# Mutational analysis of a minibinder against a Mycolicibacterium STAS domain-containing protein

The target was a STAS domain-containing protein from Mycolicibacterium.

Target sequence: MHWGRTGVLVSVAGRINAANADRFISRVHCAACGDWLVVDVTALESIDNSGISALDAINIRCERIGVRWALVAGDVVQHAVRHCGLNTVVPISASLTEALVSVQGHPSRQ

Starting minibinder sequence: PPPPPPRDRVYIIIVPIFFLRSRRGFEAALRAIRPILAEFYRPVEEEELDEERFEPLRRRFDARMDSILRRIAAAD

Predicted starting complex, target first:
């Protein structure tokens, strides 16, 4: 079984808010079907509580289905995630290189 | 330069990546791809509703990705 050798990079820009968070989550969930997922949000201008909840939802699903994932975030998003206490469960990386290392080392096997 | 996207929307591009022979090659591929992603962002509200209109854009993106990955694989 080797369909797990592929991964997905999701690059995100603009703003996540209550009007678009559910569709954003759905698009990421549909994409997360390989061994790993990297979500790069360094181009986001801002993130509100709905966006934070979206990142939490992505984490919960990745844990449930065994997808190893990492969030690449700039200072704005890292600050928001830390303020909400989500930094202890969401695997945050400051760079694409760091994220790639983190998702390649120990894929979750079923 | 193209106008900035509307501030009320979220845009994504989903890039499936096959295993490359080395981590260094894989990282180089992603670094080469990142600057061009802005040309291919789509609002999440434009799901599959208008696939025929956006298929040429997706095809162009795939061709550029394929070209980049081939060059990196050849350099090893």
């Amino acid at each position: 079984m080797h369909w797990g050798r592929t991964g997905v990079l999701v690059s995100v820009a603009g703003r996540i808010n209550a009007a678009n968070a559910d569709r954003f989550i759905s698009r990421v969930h549909c994409a997360a079907c390989g061994d790993w997922l990297v979500v790069d949000v360094t181009a986001l201008e801002s993130i509100d509580n709905s966006g934070i909840s979206a990142l939490d939802a992505i984490n919960i699903r990745c844990e449930r289905i065994g997808v190893r994932w990492a969030l690449v975030a700039g200072d704005v998003v890292q600050h928001a995630v830390r303020h909400c206490g989500l930094n202890t469960v969401v695997p945050i990386s400051a760079s694409l290189t760091e994220a790639l290392v983190s998702v390649q080392g120990h894929p979750s096997r079923q | 330069p193209p106008p900035p996207p509307p501030r009320d929307r979220v845009y994504i591009i989903i890039v499936p990546i096959f295993f490359l022979r080395s981590r260094r090659g894989f990282e180089a591929a992603l670094r080469a791809i990142r600057p061009i992603l802005a040309e291919f962002y789509r609002p999440v509200e434009e799901e599959e509703l208008d696939e025929e209109r956006f298929e040429p854009l997706r095809r162009r993106f795939d061709a550029r990705m394929d070209s980049i990955l081939r060059r990196i694989a050849a350099a090893d």

All structures and binding effects described here, however plausible, were computed rather than measured.

## 1. Y11H

The first design carried Y11H and was predicted to bind more loosely than the starting sequence, which remained the baseline. In the binder's strand, Y11 had paired with the backbone of target A13 and rested against that residue. The variant could not be placed reliably on the target. Histidine can form the same backbone hydrogen bonds, so its smaller, more polar ring may have been responsible.

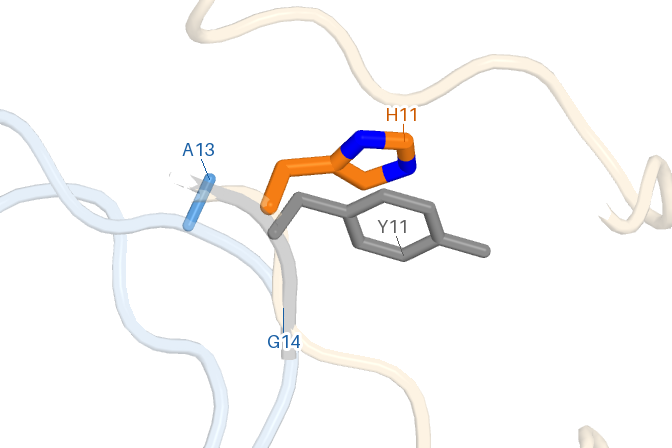
Y11H is shown near target A13 and G14, with the old side chain gray, the new one orange and target residues blue. Each close-up shows one of several predicted models, with close polar atoms joined by dashes; the text follows the consensus of the predictions, so the two can differ.

## 2. I14N/R34Y/L37F

For I14N/R34Y/L37F, predicted affinity fell relative to the baseline, and no dependable complex emerged. Binder I14 had packed against target A31. In the binder's first helix, R34 had formed a salt bridge with target D40 and a hydrogen bond to T42, while L37 grazed target S11. Losing either the hydrophobic strand contact or the charge pair could have contributed.

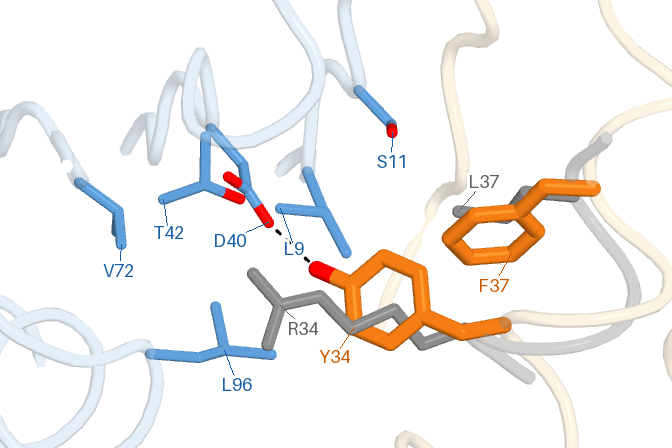
R34Y and L37F are shown with target S11, D40, T42 and L96.

## 3. I14P/E27D

Variant I14P/E27D was predicted to be strongly affinity-lowering, and its binding mode was unresolved. It replaced the binder side chains that had touched target A31 and L100, respectively. Proline lacks a backbone NH and tends to distort strands, making I14P a plausible cause, although it was not tested alone.

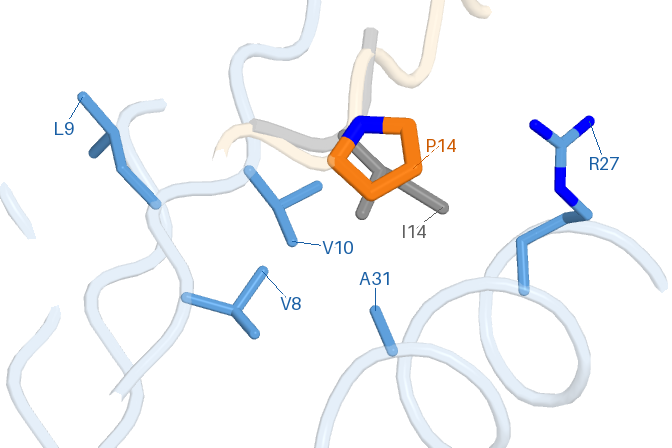
I14P is shown with target V8, L9, V10, R27 and A31.

## 4. E27D

Evaluated alone, E27D gave a looser predicted binder than the baseline, again without a reliable bound structure. Aspartate keeps the charge but is one methylene shorter, so it may have failed to reach target L100 from the helix. The penalty was smaller than in design 3, suggesting that I14P had added damage of its own.

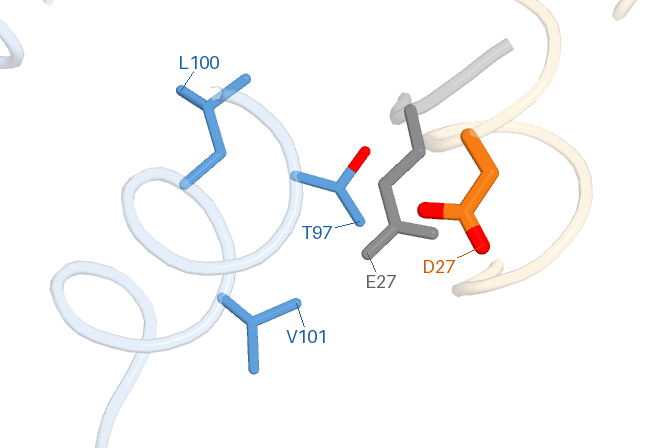
E27D is shown with target T97, L100 and V101.

## 5. L20I/F26V

For L20I/F26V, computed affinity rose sharply, and this design became the baseline. In the binder's loop, L20 had made no persistent contact, whereas the I20 backbone hydrogen-bonded to target Q104 and H106. In the helix, F26 had lain against target W36 and L100, and the smaller V26 met T97, L100 and V101.

Binder I14 and F19 gained packing against target V8 and Q104, respectively, and binder R23 formed a salt bridge with target E98, although binder R34 lost its hydrogen bond to target T42. The loop and helix may have settled more closely onto the target, but neither mutation could be credited separately.

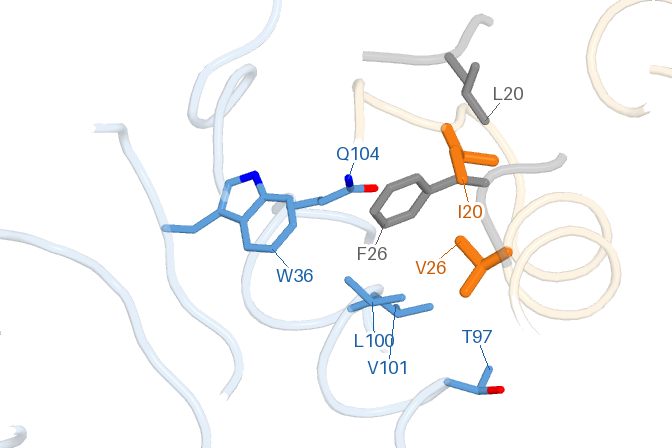
L20I and F26V are shown with target W36, T97, L100, V101 and Q104.

## 6. F18P

Variant F18P was modelled as affinity-enhancing and was carried forward. Both residues made a backbone hydrogen bond to target Q104, so the contacts did not explain the gain. Proline may have stiffened this binder loop in a shape suited to the target.

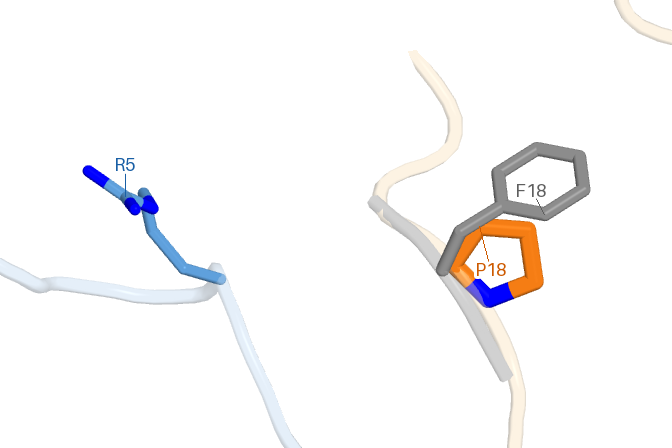
F18P is shown near target R5.

## 7. D8F/F19W/E47I

The next design, D8F/F19W/E47I, was expected to bind less tightly than the baseline. Binder W19 reached target H2, R5, Q104 and H106, where F19 had packed only against Q104. However, the backbone hydrogen bonds from binder D8 to target N17 and N20 disappeared, as did the packing of binder V10 against target R15, I16 and F24. Binder position 47 made no lasting contact in either form. Losses near the start of the strand may have outweighed the larger tryptophan footprint.

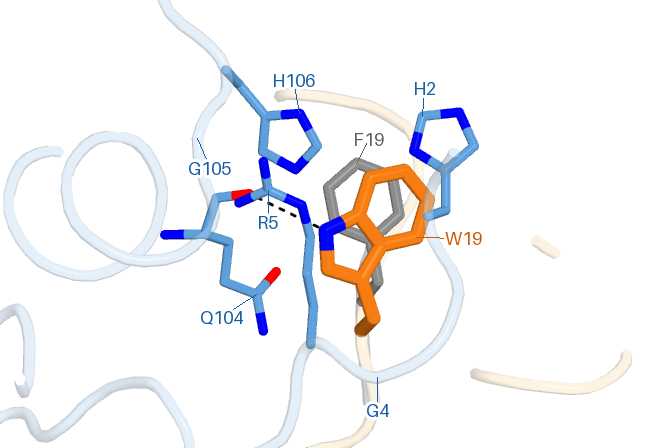
F19W is shown with target H2, R5, Q104 and H106.

## 8. I13L/I17V/L30V

With I13L/I17V/L30V, predicted affinity rose, and all three mutations entered the baseline. Binder L13 and V17 kept their backbone pairing with target S11 and G7. V17 still touched target W36 but no longer L9 or L100, and binder V30 retained target L96 and T97 while losing L100.

Binder R34 regained its bonds to target D40 and T42, and binder L37 packed against target S11, although binder D8 and V10 lost some contacts. The smaller side chains may have allowed the helix to seat better.

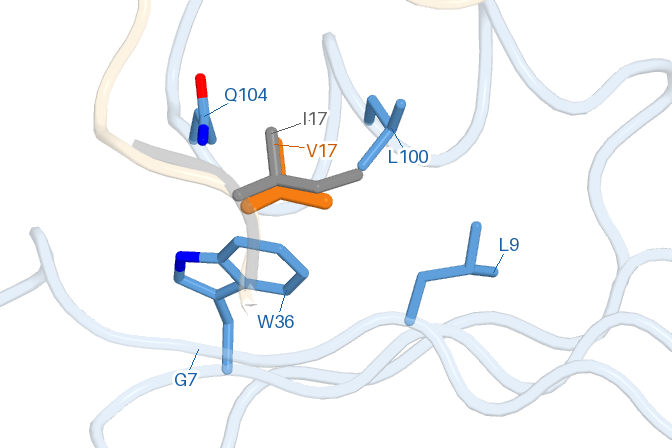
I17V is shown with target G7, L9, W36, L100 and Q104.

## 9. P16F

Variant P16F was predicted to be roughly affinity-preserving and was not retained. Binder P16 had only brushed target G7 and V8, whereas F16 packed against V8. The added hydrophobic contact brought no clear benefit, perhaps because it was offset by the loss of proline's rigidity.

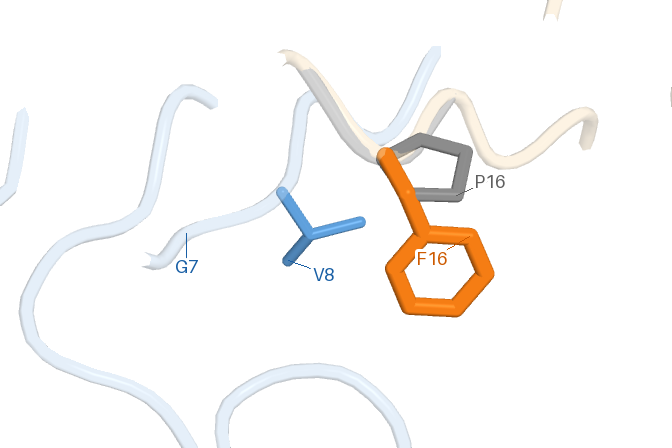
P16F is shown with target G7 and V8.

## 10. R21K/V26D/V30T

Evaluation of R21K/V26D/V30T yielded a much looser predicted binder than the baseline, with no trustworthy placement. The backbone of binder R21 had hydrogen-bonded to target H106, and binder V26 and V30 had together covered target L96, T97, L100 and V101. Burying charged or polar groups on this largely hydrophobic patch was probably costly, although the individual effects were not separated.

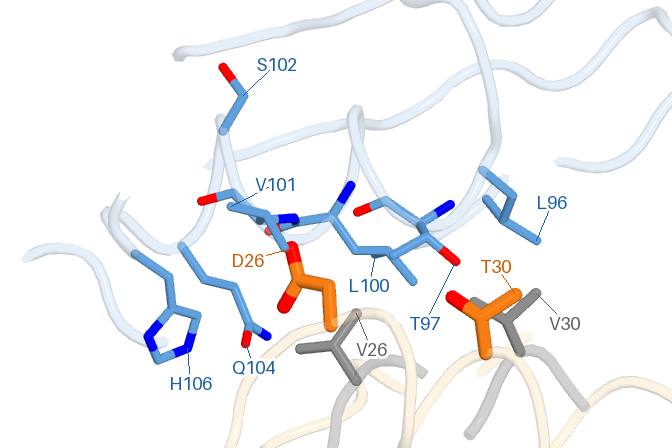
V26D and V30T, laid onto the earlier design's pose, are shown with target L96, T97, L100 and V101.

## 11. I14L/P16K/V26P

For I14L/P16K/V26P, modelled affinity fell steeply, and the bound arrangement was uncertain. Binder I14 had packed against target V8, V10 and A31, and binder V26 against target T97, L100 and V101, while binder P16 made only marginal contact. Proline may have disrupted the helix, and leucine lacks the β-branching that favors a strand.

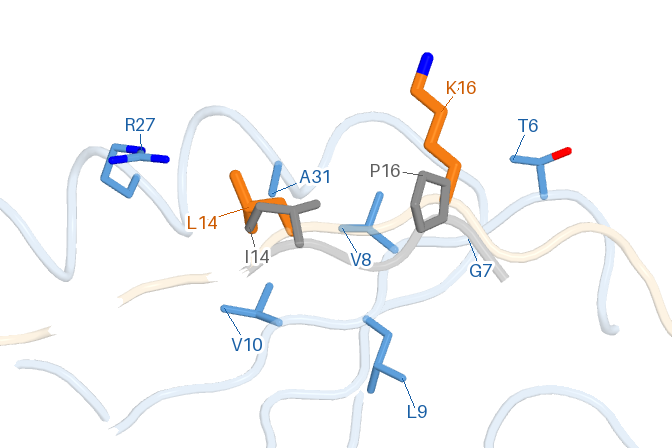
I14L and P16K are shown with target G7, V8, V10 and A31.

## 12. R58M

Variant R58M was computed to be affinity-lowering. In the binder's second helix, R58 had sat near the similarly charged target R27, and M58 made no stable contact. Despite removing that apparent repulsion, the design lost the packing of binder V15 against target L9 and the bonds from binder R34 to target D40 and T42. The local contacts did not explain these losses.

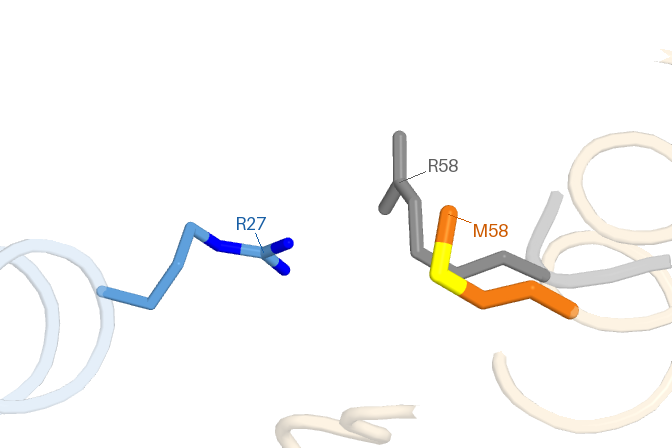
R58M is shown near target R27.

## 13. P3L

The design carrying P3L was predicted to bind about as tightly as the baseline and was not kept. Neither residue engaged the target consistently from the binder's N-terminal loop. The backbones of binder P6 and R7 gained hydrogen bonds to target R15 and N17, but binder Y41 lost one to target V12, and binder E45 approached the like-charged target E45. These changes may have cancelled out.

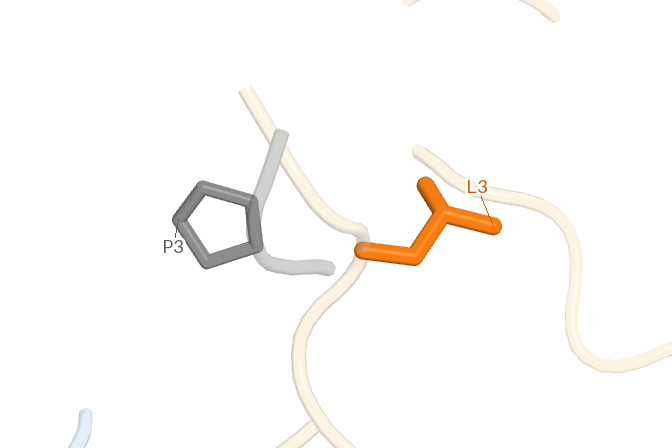
P3L is shown with the old binder laid onto the new pose and no target residue close enough to draw.

## 14. D8N/L13F/L37Q

For D8N/L13F/L37Q, predicted affinity increased, establishing a new baseline. Binder F13 kept the backbone pairing with target S11 and added packing against it. Binder Q37 replaced leucine's packing against S11 with hydrogen bonds to target S11 and D40, polar partners well suited to an amide. Binder N8 lacked the faint contact of D8 with target R23.

Binder I33 also gained contact with target L96, while binder V15 lost packing against target L9 and binder Y41 lost its hydrogen bonds to target S11. F13 and Q37 were both plausible contributors, but neither was isolated.

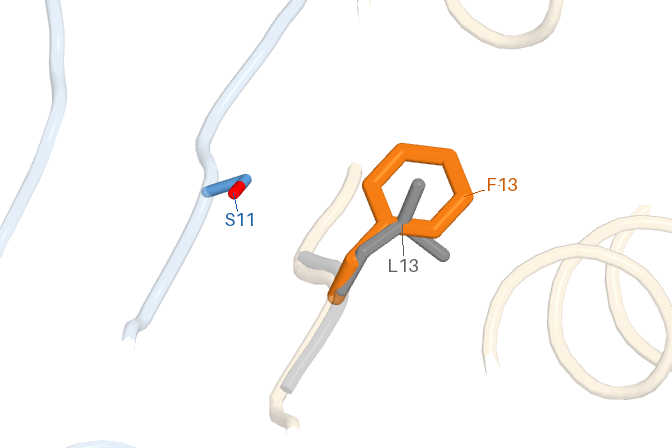
L13F is shown beside target S11.

## 15. R9E/Y11W/F13H

Variant R9E/Y11W/F13H was predicted to be strongly affinity-lowering. All three binder positions retained their backbone pairing, with target R15, A13 and S11 respectively, and W11 still rested against A13. H13 lost the packing that phenylalanine had made against S11, but this modest change did not account for so large a decline.

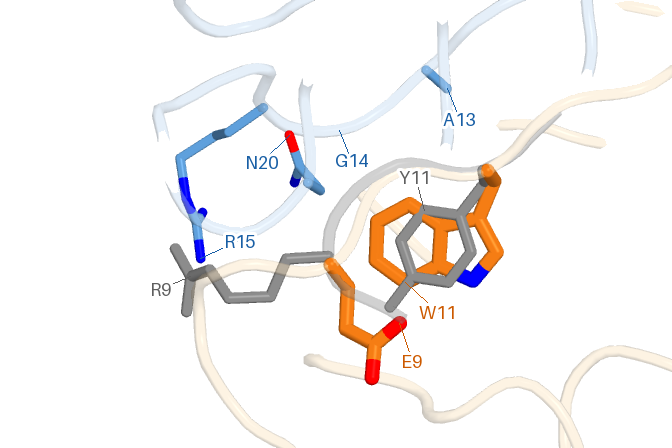
R9E and Y11W are shown with target A13, G14, R15 and N20.

## 16. V10M/R23E/Q37R

When V10M/R23E/Q37R was evaluated, the result was a far looser predicted binder than the baseline. Binder M10 added target V12 and F24 to its contacts with I16 and N20, and binder R37 kept a hydrogen bond to target S11 while forming a salt bridge with D40.

However, charge reversal at binder position 23 removed the salt bridge with target E98 and the contact with R109. Binder I33 also withdrew from target L9 and L96, and binder I14 from target V8. Poorer seating of the helix may have outweighed the gains.

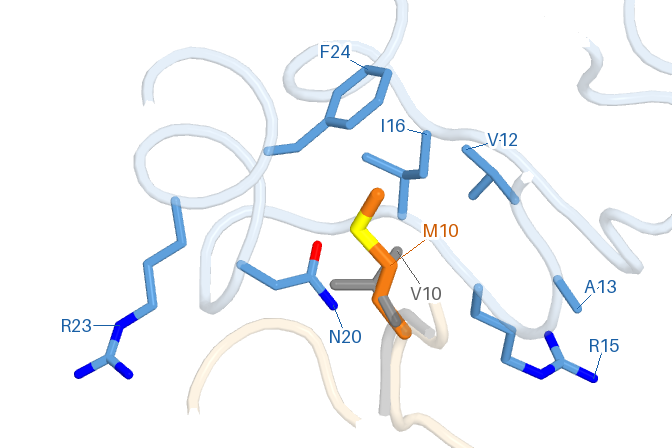
V10M is shown with target V12, I16, N20 and F24.

## 17. Y11F/I14L/Y41W

For Y11F/I14L/Y41W, computed affinity dropped far below the baseline. Binder F11 and W41 retained the contacts of the tyrosines, and binder L14 lost target V8 while keeping V10, R27 and A31. These differences explained little of the drop. I14L had also appeared in design 11, which cast suspicion on it without establishing its role.

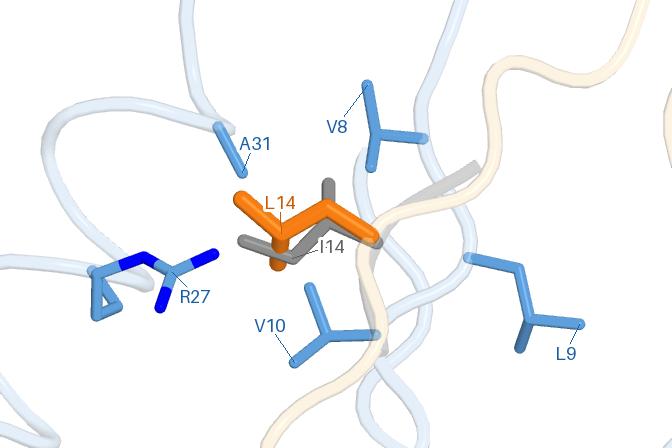
I14L is shown with target V8, V10, R27 and A31.

## Final design and interface preferences

Design 14 was the best overall and was predicted to bind far better than the starting sequence. It carried D8N/I13F/I17V/F18P/L20I/F26V/L30V/L37Q, and its interface was modelled with confidence.

Final sequence: PPPPPPRNRVYIFIVPVPFIRSRRGVEAAVRAIRPIQAEFYRPVEEEELDEERFEPLRRRFDARMDSILRRIAAAD

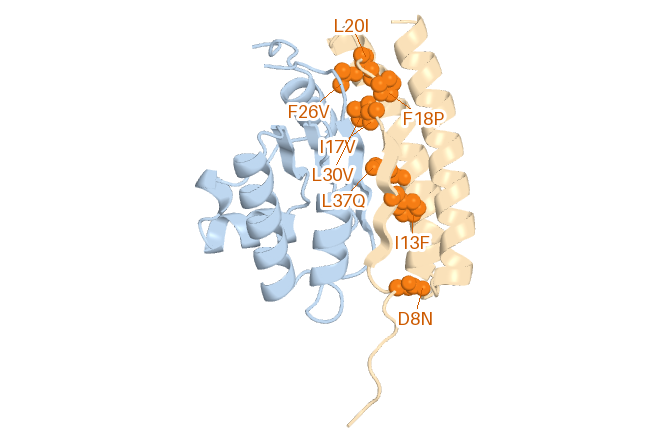
The whole final complex is shown with the target pale blue, the binder pale orange and side chains differing from the start as orange spheres.

The predictions favored a binder that paired its backbone at positions 9, 11, 13, 15 and 17 with target R15, A13, S11, L9 and G7. Aromatic Y11 and F13 and the β-branched V10, I12, I14 and V17 supplied packing along this binder segment. In the following loop, proline was preferred to phenylalanine at position 18, and the backbone engaged target Q104 and H106.

Along the binder's first helix, the favored design placed compact hydrophobic V26 and V30, together with I33, on the target's L96–V101 surface. It matched the binder's basic R23 and R34 to target E98 and D40, its acidic E27 to target R109, and its Q37 amide to target S11 and D40, while binder Y41 covered target S11, A13 and A43.

The predictions disfavored Y11H, E27D and R58M individually. Less directly, combined mutations argued against replacing binder I14, placing proline at 14 or 26, making 26 and 30 polar, or reversing the charge at 9 or 23. Extra contacts from a larger side chain did not reliably improve predicted binding, particularly when strand or helix contacts were lost elsewhere.